The target was uteroglobin from the horse, Equus caballus: EICQSFADIIQGLFLGTPASFEAAVEPFKPDADMKAATTQLKTLVDFLPKNTKDSILKLMDKIAKSPLCA

The starting binder was an antibody Fv: VH: QVQLQQSGPRLVRPSQTLSLTCAISGDSVTSSSVVWNWIRQSPSRGLEWLGYTYYTGQWKNDYAVSVKSRITVNPDTSRNQFTLQLNSVTPEDTALYYCARELSKPSENYWGQGTLVTVSS VL: QSALTQPASVSGSPGQSITISCTGTSSDIGTGGYVSWYQQHPDKAPKVLLYYVDKRPSGVSSRFSGSKSGNTASLTISGLQAEDQADYHCSSVSKKEAGVFGGGTKLTVL

The predicted pose of the binder on its target:
């Protein structure tokens, strides 16, 4: 079962500001390399067109609600 | 629940420093999932984002270009609050000032009730 | 000045649909799509009405919908009601700054 905190991180990655996303990840104690990598990822995601991000988010929601994740 | 209580002077003279405080209850200013913002509203300029602070193992800040040379936003962990300092104010800084709690899920953002500050002689 | 352009006012009769526009540049609206709408009643703080162009927070009526085309985002209110009379603000959370706002639109329900 995917925990709600992970689902919230995915939402923040696609929908949040860079600052709010960085803050949301901190409870998981990322090391410097993890912080750098996720910042790069956030930058790339923020360049994606909205329809692309919407499609990815729809899939993530389907995955999270799937019996396969039970 | 989380509440934001604003305080500070209602009248400030030109060239002085405007200082406002946003006290937090129901959350911690060191909460690592929250970005703490200041926004202001005036009839002539509408809503303007001013700046924020947030904690990610260290404190980080950013400020709007229009005020960057005059603004500081600071956390105060001992009093569980964060502050706005705006130096060298002019009458154009007269506005209703809001503090706001920003989460990575924007539907959960929350604003204080605002503090009207007048800058005049 | 406001980075995003909104009409200063719009009006409509109960039951009608109205649309409020919010126009910016490719760097604030045209790319990224981080448009939010806030509803503000007199003497109250703004509250989130829509985020990410068209997503509604829990508790927001489906009468409120959003869209974006090119550098213009739109808020549509269907089935207009007297309680919808308020100021409406758009904002972007684009890569240029953490927040930019429109000048606001006063909606009058006739």

Numbering runs sequentially along each chain. Antibody residues are labelled heavy or light, and unlabelled residues belong to the target.

The site was largely helical. The heavy chain covered target Ala19, Ser20 and acidic Glu22, while the light chain met hydrophobic Leu15, acidic Asp46 and the basic pair Lys50 and Lys53. All structures and effects on binding described here came from computation, not experiment. Each candidate was built on and compared with the current lead, initially the starting Fv.

The first candidate was heavy Tyr54His + heavy Ser104Met. The tyrosine had touched target Ala19 and hydrogen-bonded to Glu22, and the serine had rested against Ser20. Predicted binding was essentially unchanged. Methionine extended to Asp8, Gly12 and Ala24, but histidine gave up Glu22, so gain and loss may have cancelled.

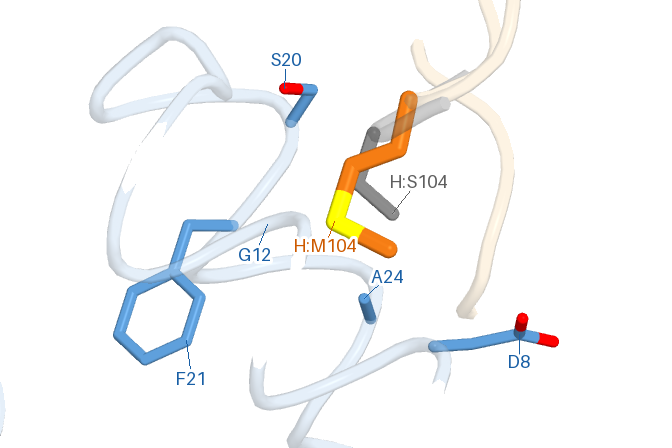
Heavy Ser104Met, with the old side chain gray, the new one orange, and target residues including Asp8, Gly12, Ser20 and Ala24 blue. Here and below, any dashes link polar atoms that lie close in one sampled model; the text follows the consensus of the predictions, so the two can differ.

In heavy Leu103Gln + light Tyr34Arg + light Tyr52Gln, the leucine had only grazed target Ser20. Light Tyr34 had hydrogen-bonded to Lys42 and Asp46, and light Tyr52 had lain against Leu15, Lys50 and Lys53. The candidate ranked lower. No reliable pose emerged, leaving lost aromatic packing a plausible but unconfirmed cause.

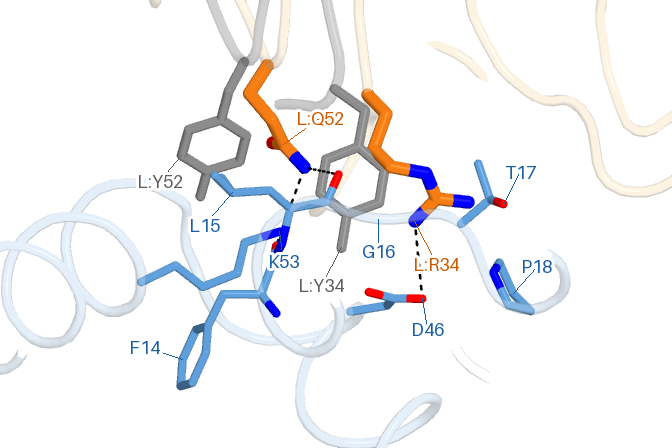
Light Tyr34Arg and light Tyr52Gln near target Leu15, Asp46 and Lys53.

Heavy Val34Thr + light Gly33Asn replaced a valine that brushed target Ala23 and a glycine without steady contact. The ranking hardly moved. Threonine remained marginal and asparagine reached Lys50, apparently adding little overall.

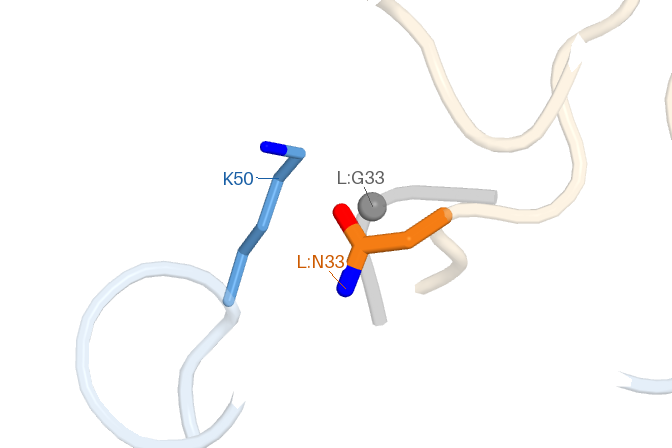
Light Gly33Asn beside target Lys50.

Next came heavy Val34Thr + heavy Lys60Ile + heavy Leu103Thr. The valine and leucine had been peripheral, while the lysine had formed a salt bridge with target Glu22. Predicted binding was weaker. The pose was uncertain, but isoleucine cannot pair with a carboxylate, which suggested a cause.

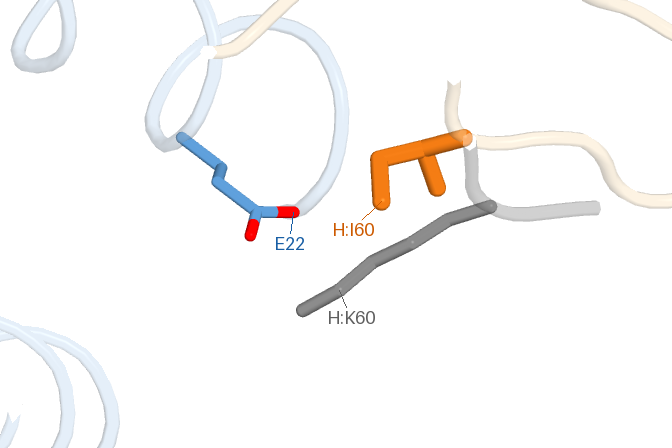
Heavy Lys60Ile beside target Glu22.

Heavy Lys60Ile + light Val93Ile changed the same lysine along with a valine touching target Thr17. The predicted effect was slightly negative, again without a dependable pose. Both candidates lacking this lysine had slipped, hinting that its charge mattered, although neither isolated it.

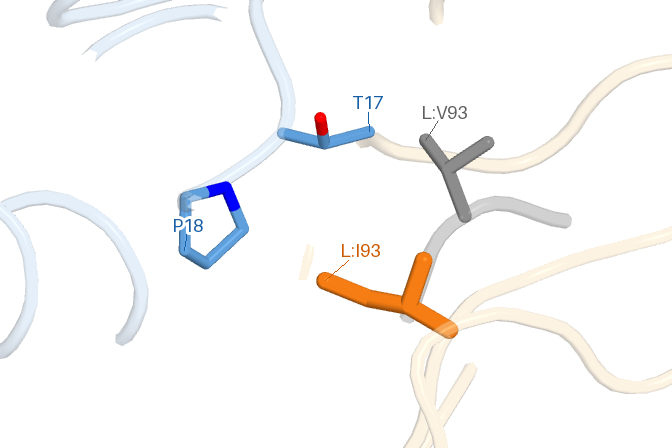
Light Val93Ile near target Thr17 and Pro18.

In heavy Thr56Arg + heavy Lys105Asn + heavy Pro106Ile, the threonine had touched target Glu22 and bonded through its backbone to Lys35. The lysine had skimmed Asp8 and Gln11, and the proline Leu15. Predicted binding was reduced, and the structure was too uncertain to show why.

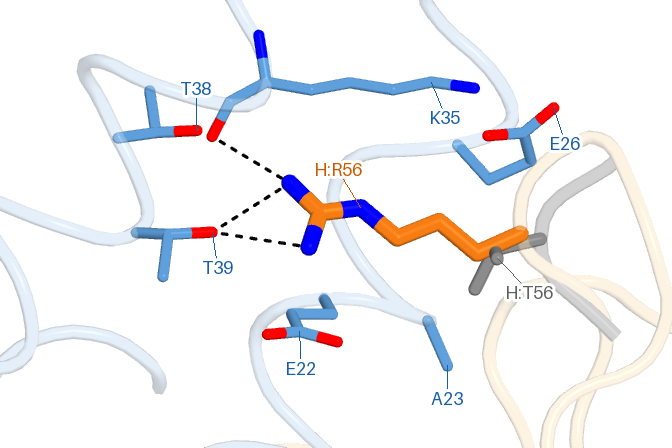
Heavy Thr56Arg among target Glu22, Glu26 and Lys35.

Heavy Val34Leu + light Lys95Asn involved the valine near target Ala23 and a lysine with no consistent partner. This candidate ranked lower. It gave no trustworthy pose, and the sparse original contacts did not explain the drop.

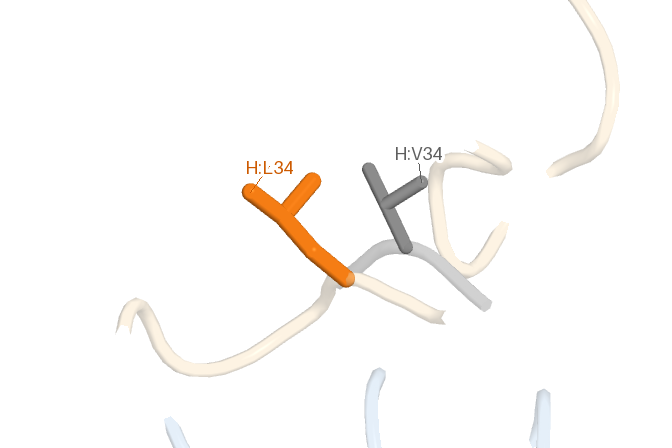
Heavy Val34Leu, with no target residue close enough to draw.

With heavy Ser32Tyr + light Gly32Gln, the serine had met target Glu26 and Pro27, and the glycine backbone had bonded to Lys53. Predicted binding stayed about level. Tyrosine kept the serine's partners, and glutamine bonded to the backbone of Asp46 and Phe47. Losing the Lys53 bond and one between heavy Glu102 and target Thr17 may have offset this.

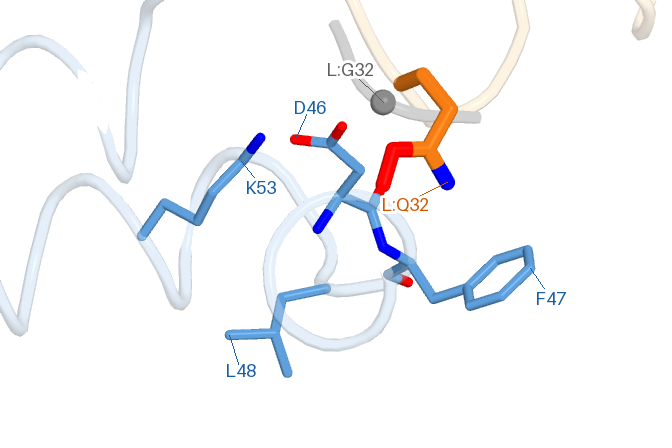
Light Gly32Gln near target Asp46, Phe47 and Lys53.

Light Tyr34Gln + light Lys55Arg replaced the tyrosine bonded to target Lys42 and Asp46 and a lysine resting on Leu15. The modelled interface improved, and this became the current lead. Glutamine kept the Asp46 hydrogen bond, and arginine stayed on Leu15. A slimmer, neutral polar side chain may have fitted better than the ring, but the contacts did not reveal which replacement helped.

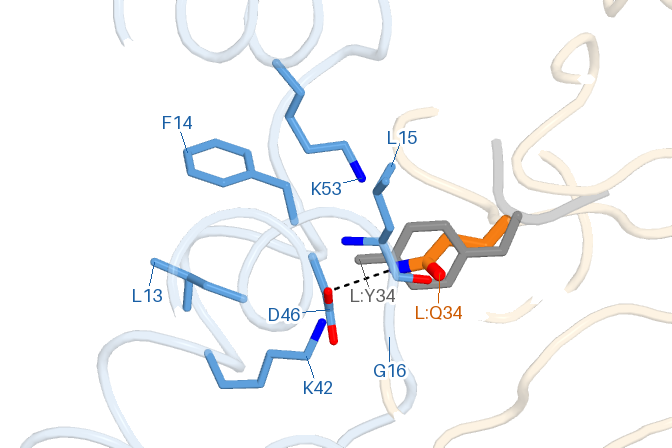
Light Tyr34Gln near target Leu15, Lys42 and Asp46.

In heavy Thr56Tyr + heavy Pro106Val + light Tyr52Leu, the threonine had contacted target Glu22 and Lys35, the proline Leu15, and the tyrosine Leu15, Lys50, Lys53 and Asp54. The predicted effect was neutral. The new tyrosine spread onto Val25, Glu26 and Pro30, perhaps compensating as valine left Leu15 and leucine relinquished Lys53 and Asp54.

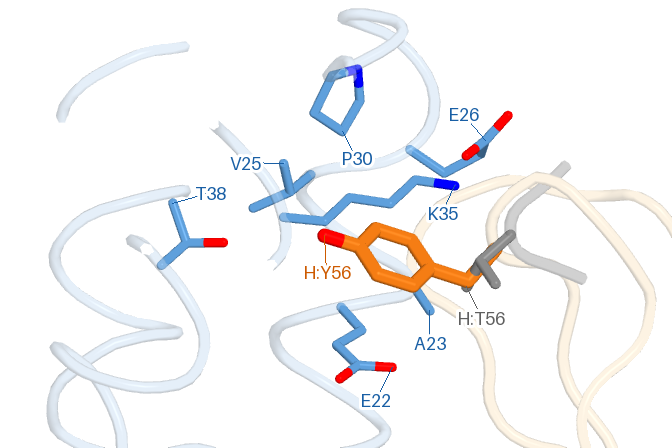
Heavy Thr56Tyr among target Glu22, Val25, Glu26, Pro30 and Lys35.

Light Thr31Ile + light Gln34Phe altered a threonine skirting target Phe47 to Pro49 and the glutamine bonded to Asp46. The modelled interface deteriorated. Isoleucine made little contact, while phenylalanine lay against Leu15, Gly16 and Asp46 without hydrogen bonding. This spot may have favored a polar partner over added hydrophobic surface.

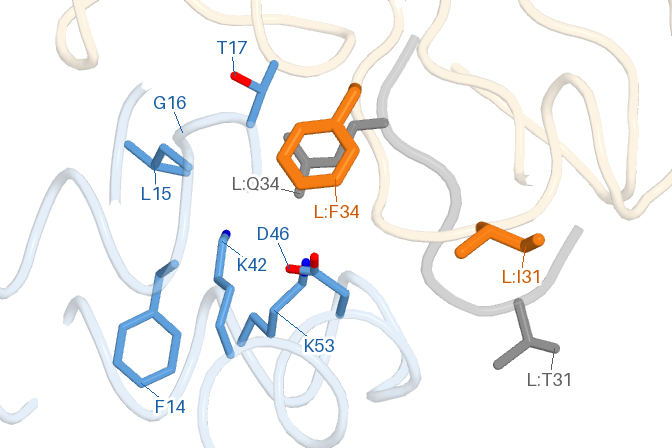
Light Gln34Phe and light Thr31Ile with target Leu15, Gly16 and Asp46.

Light Gly32Ile + light Val53Trp exchanged the glycine bonded to target Lys53 and a valine touching Lys50. The candidate ranked alongside the current lead. Isoleucine found Phe47 but lost the Lys53 bond, and tryptophan still met only Lys50, so extra bulk seemed to offer little.

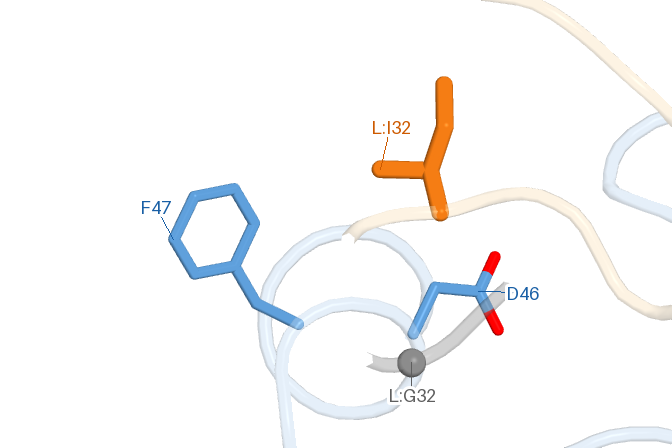
Light Gly32Ile near target Asp46 and Phe47, with the old binder laid onto the new pose.

Heavy Tyr54Asn + heavy Ser104Val revisited the tyrosine on target Ala19 and Glu22 and the serine on Ser20. No clear change in predicted binding followed. Valine added Gly12 and Gly16 while asparagine lost Glu22, possibly the same trade as in the first candidate.

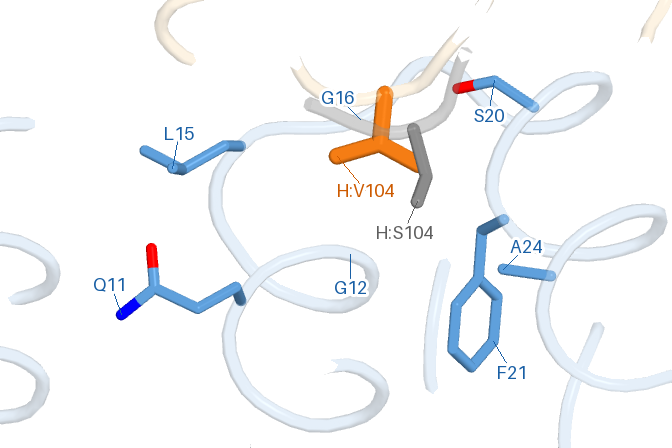
Heavy Ser104Val near target Gly12, Gly16 and Ser20.

In heavy Ser32Ile + heavy Thr56Glu + light Asp54Tyr, the serine had touched target Glu26 and Pro27, the threonine had met Glu22 and Lys35, and the aspartate had formed a salt bridge with Lys50. Predicted binding was far weaker. No pose was reliable, but removing that bridge and placing an acid near Glu22 could both have hurt.

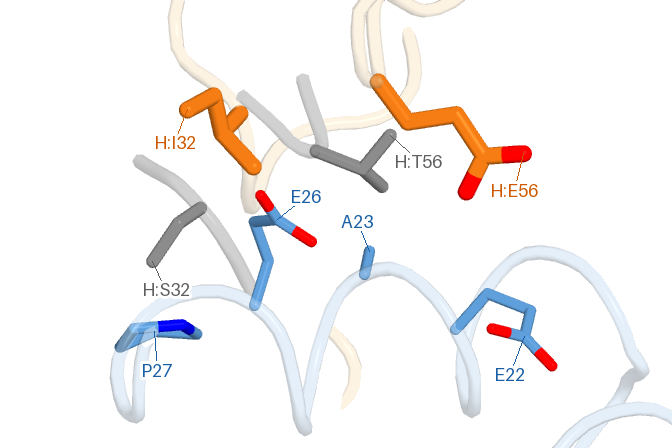
Heavy Ser32Ile and heavy Thr56Glu near target Glu22, Glu26 and Pro27.

Heavy Leu103Thr + light Val93Leu changed residues that, in the current lead, only brushed target Ser20 and Thr17, respectively. The candidate ranked slightly higher, and both replacements were carried forward. Threonine stayed marginal, whereas the longer leucine settled against Thr17 and Pro18, a plausible source of the small gain. Light Lys95 also picked up target Phe47.

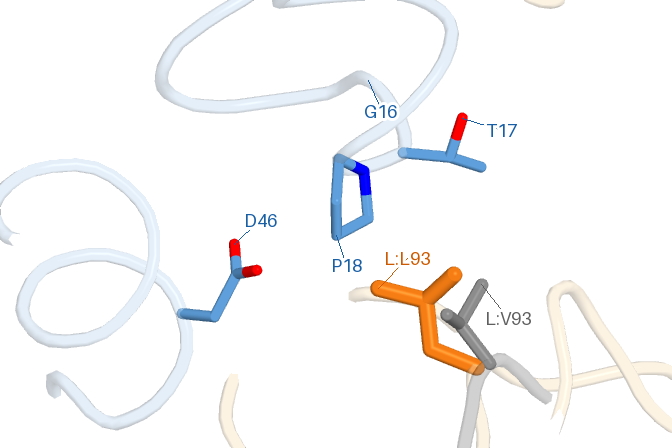
Light Val93Leu beside target Thr17 and Pro18.

Light Gly32Glu + light Lys95Trp replaced the glycine bonded to target Lys53 and the lysine now on Phe47. The predicted effect was negative. Glutamate kept the backbone bond and reached Leu48, Pro49 and Lys50, and tryptophan stayed on Phe47. These contacts did not explain the decline, though shifts elsewhere, including light Leu93 leaving target Pro18, may have contributed.

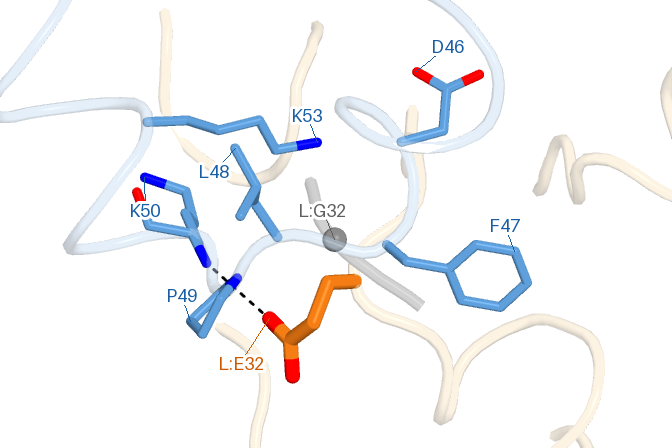
Light Gly32Glu near target Leu48, Pro49, Lys50 and Lys53.

In light Gly33Asp + light Lys95Leu + light Gly99Leu, the first glycine had grazed target Lys50 and Lys53, the lysine had touched Phe47, and the second glycine had lacked a steady partner. Predicted binding improved, making this the current lead. Aspartate lay against Lys50 and formed a salt bridge with Lys53, while neither leucine held a contact. Light Gln34 and light Tyr52 gained hydrogen bonds to the target backbone at Leu15 and Phe14, respectively. Charge pairing was a likely contributor, though the aspartate was never tested alone.

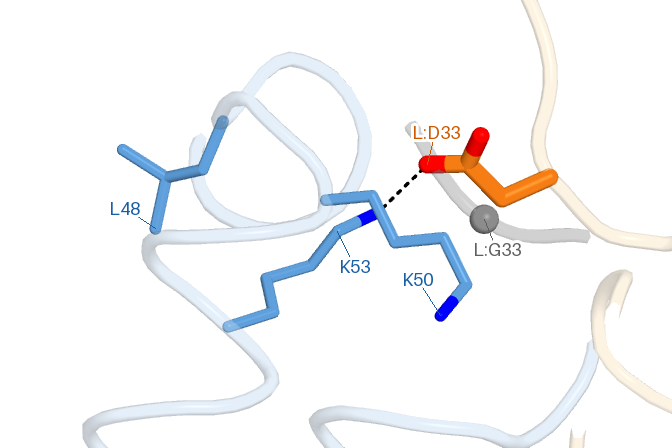
Light Gly33Asp near target Leu48, Lys50 and Lys53.

Heavy Ser33Phe + heavy Lys105Tyr + light Arg55Tyr replaced a serine on target Ala24, a lysine that touched Gln11 and paired with Asp8, and an arginine that touched Leu15 and paired with Asp54. The modelled interface deteriorated. Phenylalanine reached Asp8 and Gly12, and the tyrosines hydrogen-bonded to the aspartates. Added packing and neutral bonds probably failed to repay the lost salt bridges.

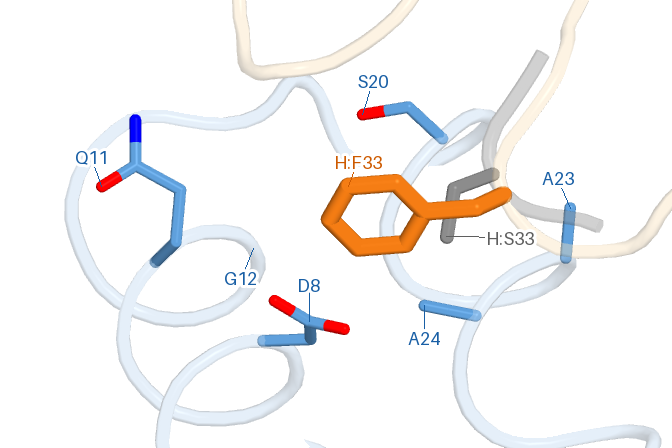
Heavy Ser33Phe near target Asp8, Gly12, Ala23 and Ala24.

The best design overall carried heavy Leu103Thr + light Gly33Asp + light Tyr34Gln + light Lys55Arg + light Val93Leu + light Lys95Leu + light Gly99Leu. It ranked far higher than the start, and its interface was predicted with moderate confidence.

Its sequence was: VH: QVQLQQSGPRLVRPSQTLSLTCAISGDSVTSSSVVWNWIRQSPSRGLEWLGYTYYTGQWKNDYAVSVKSRITVNPDTSRNQFTLQLNSVTPEDTALYYCARETSKPSENYWGQGTLVTVSS VL: QSALTQPASVSGSPGQSITISCTGTSSDIGTGDQVSWYQQHPDKAPKVLLYYVDRRPSGVSSRFSGSKSGNTASLTISGLQAEDQADYHCSSLSLKEALVFGGGTKLTVL

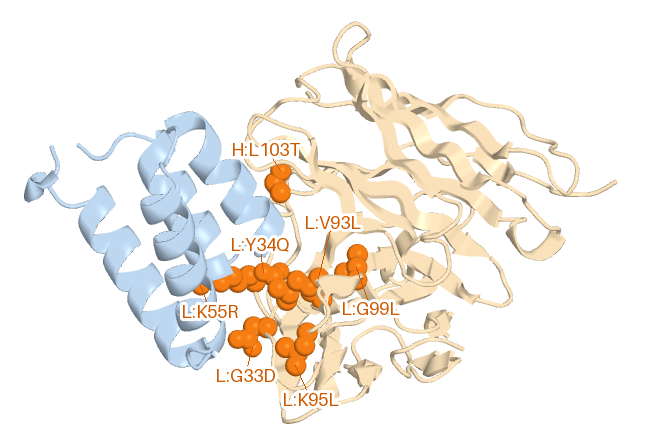
The final complex, with the target pale blue, the binder pale orange and side chains differing from the start as orange spheres.

Because replacements came in groups, the lessons for single positions remained inferences. The predictions chiefly favored complementary charges: acids at light 33 and light 54 facing target Lys53 and Lys50, and bases at heavy 60, heavy 105 and light 55 facing target Glu22, Asp8 and Asp54, respectively. Between these, they favored a neutral hydrogen-bonding glutamine at light 34 beside the backbone of target Leu15 and Gly16, and leucine at light 93 against target Thr17. Tyrosines at light 52 and heavy 54 supplied both packing and hydrogen bonds, and candidates without them broke even only when packing grew elsewhere.

The predictions argued against trading salt bridges for aromatic or aliphatic side chains, putting either charge at heavy 56, or making light 34 purely hydrophobic. Larger residues at light 32 reached more of the target without any predicted benefit, so matching its charges and polar groups appeared more useful than simply covering more surface.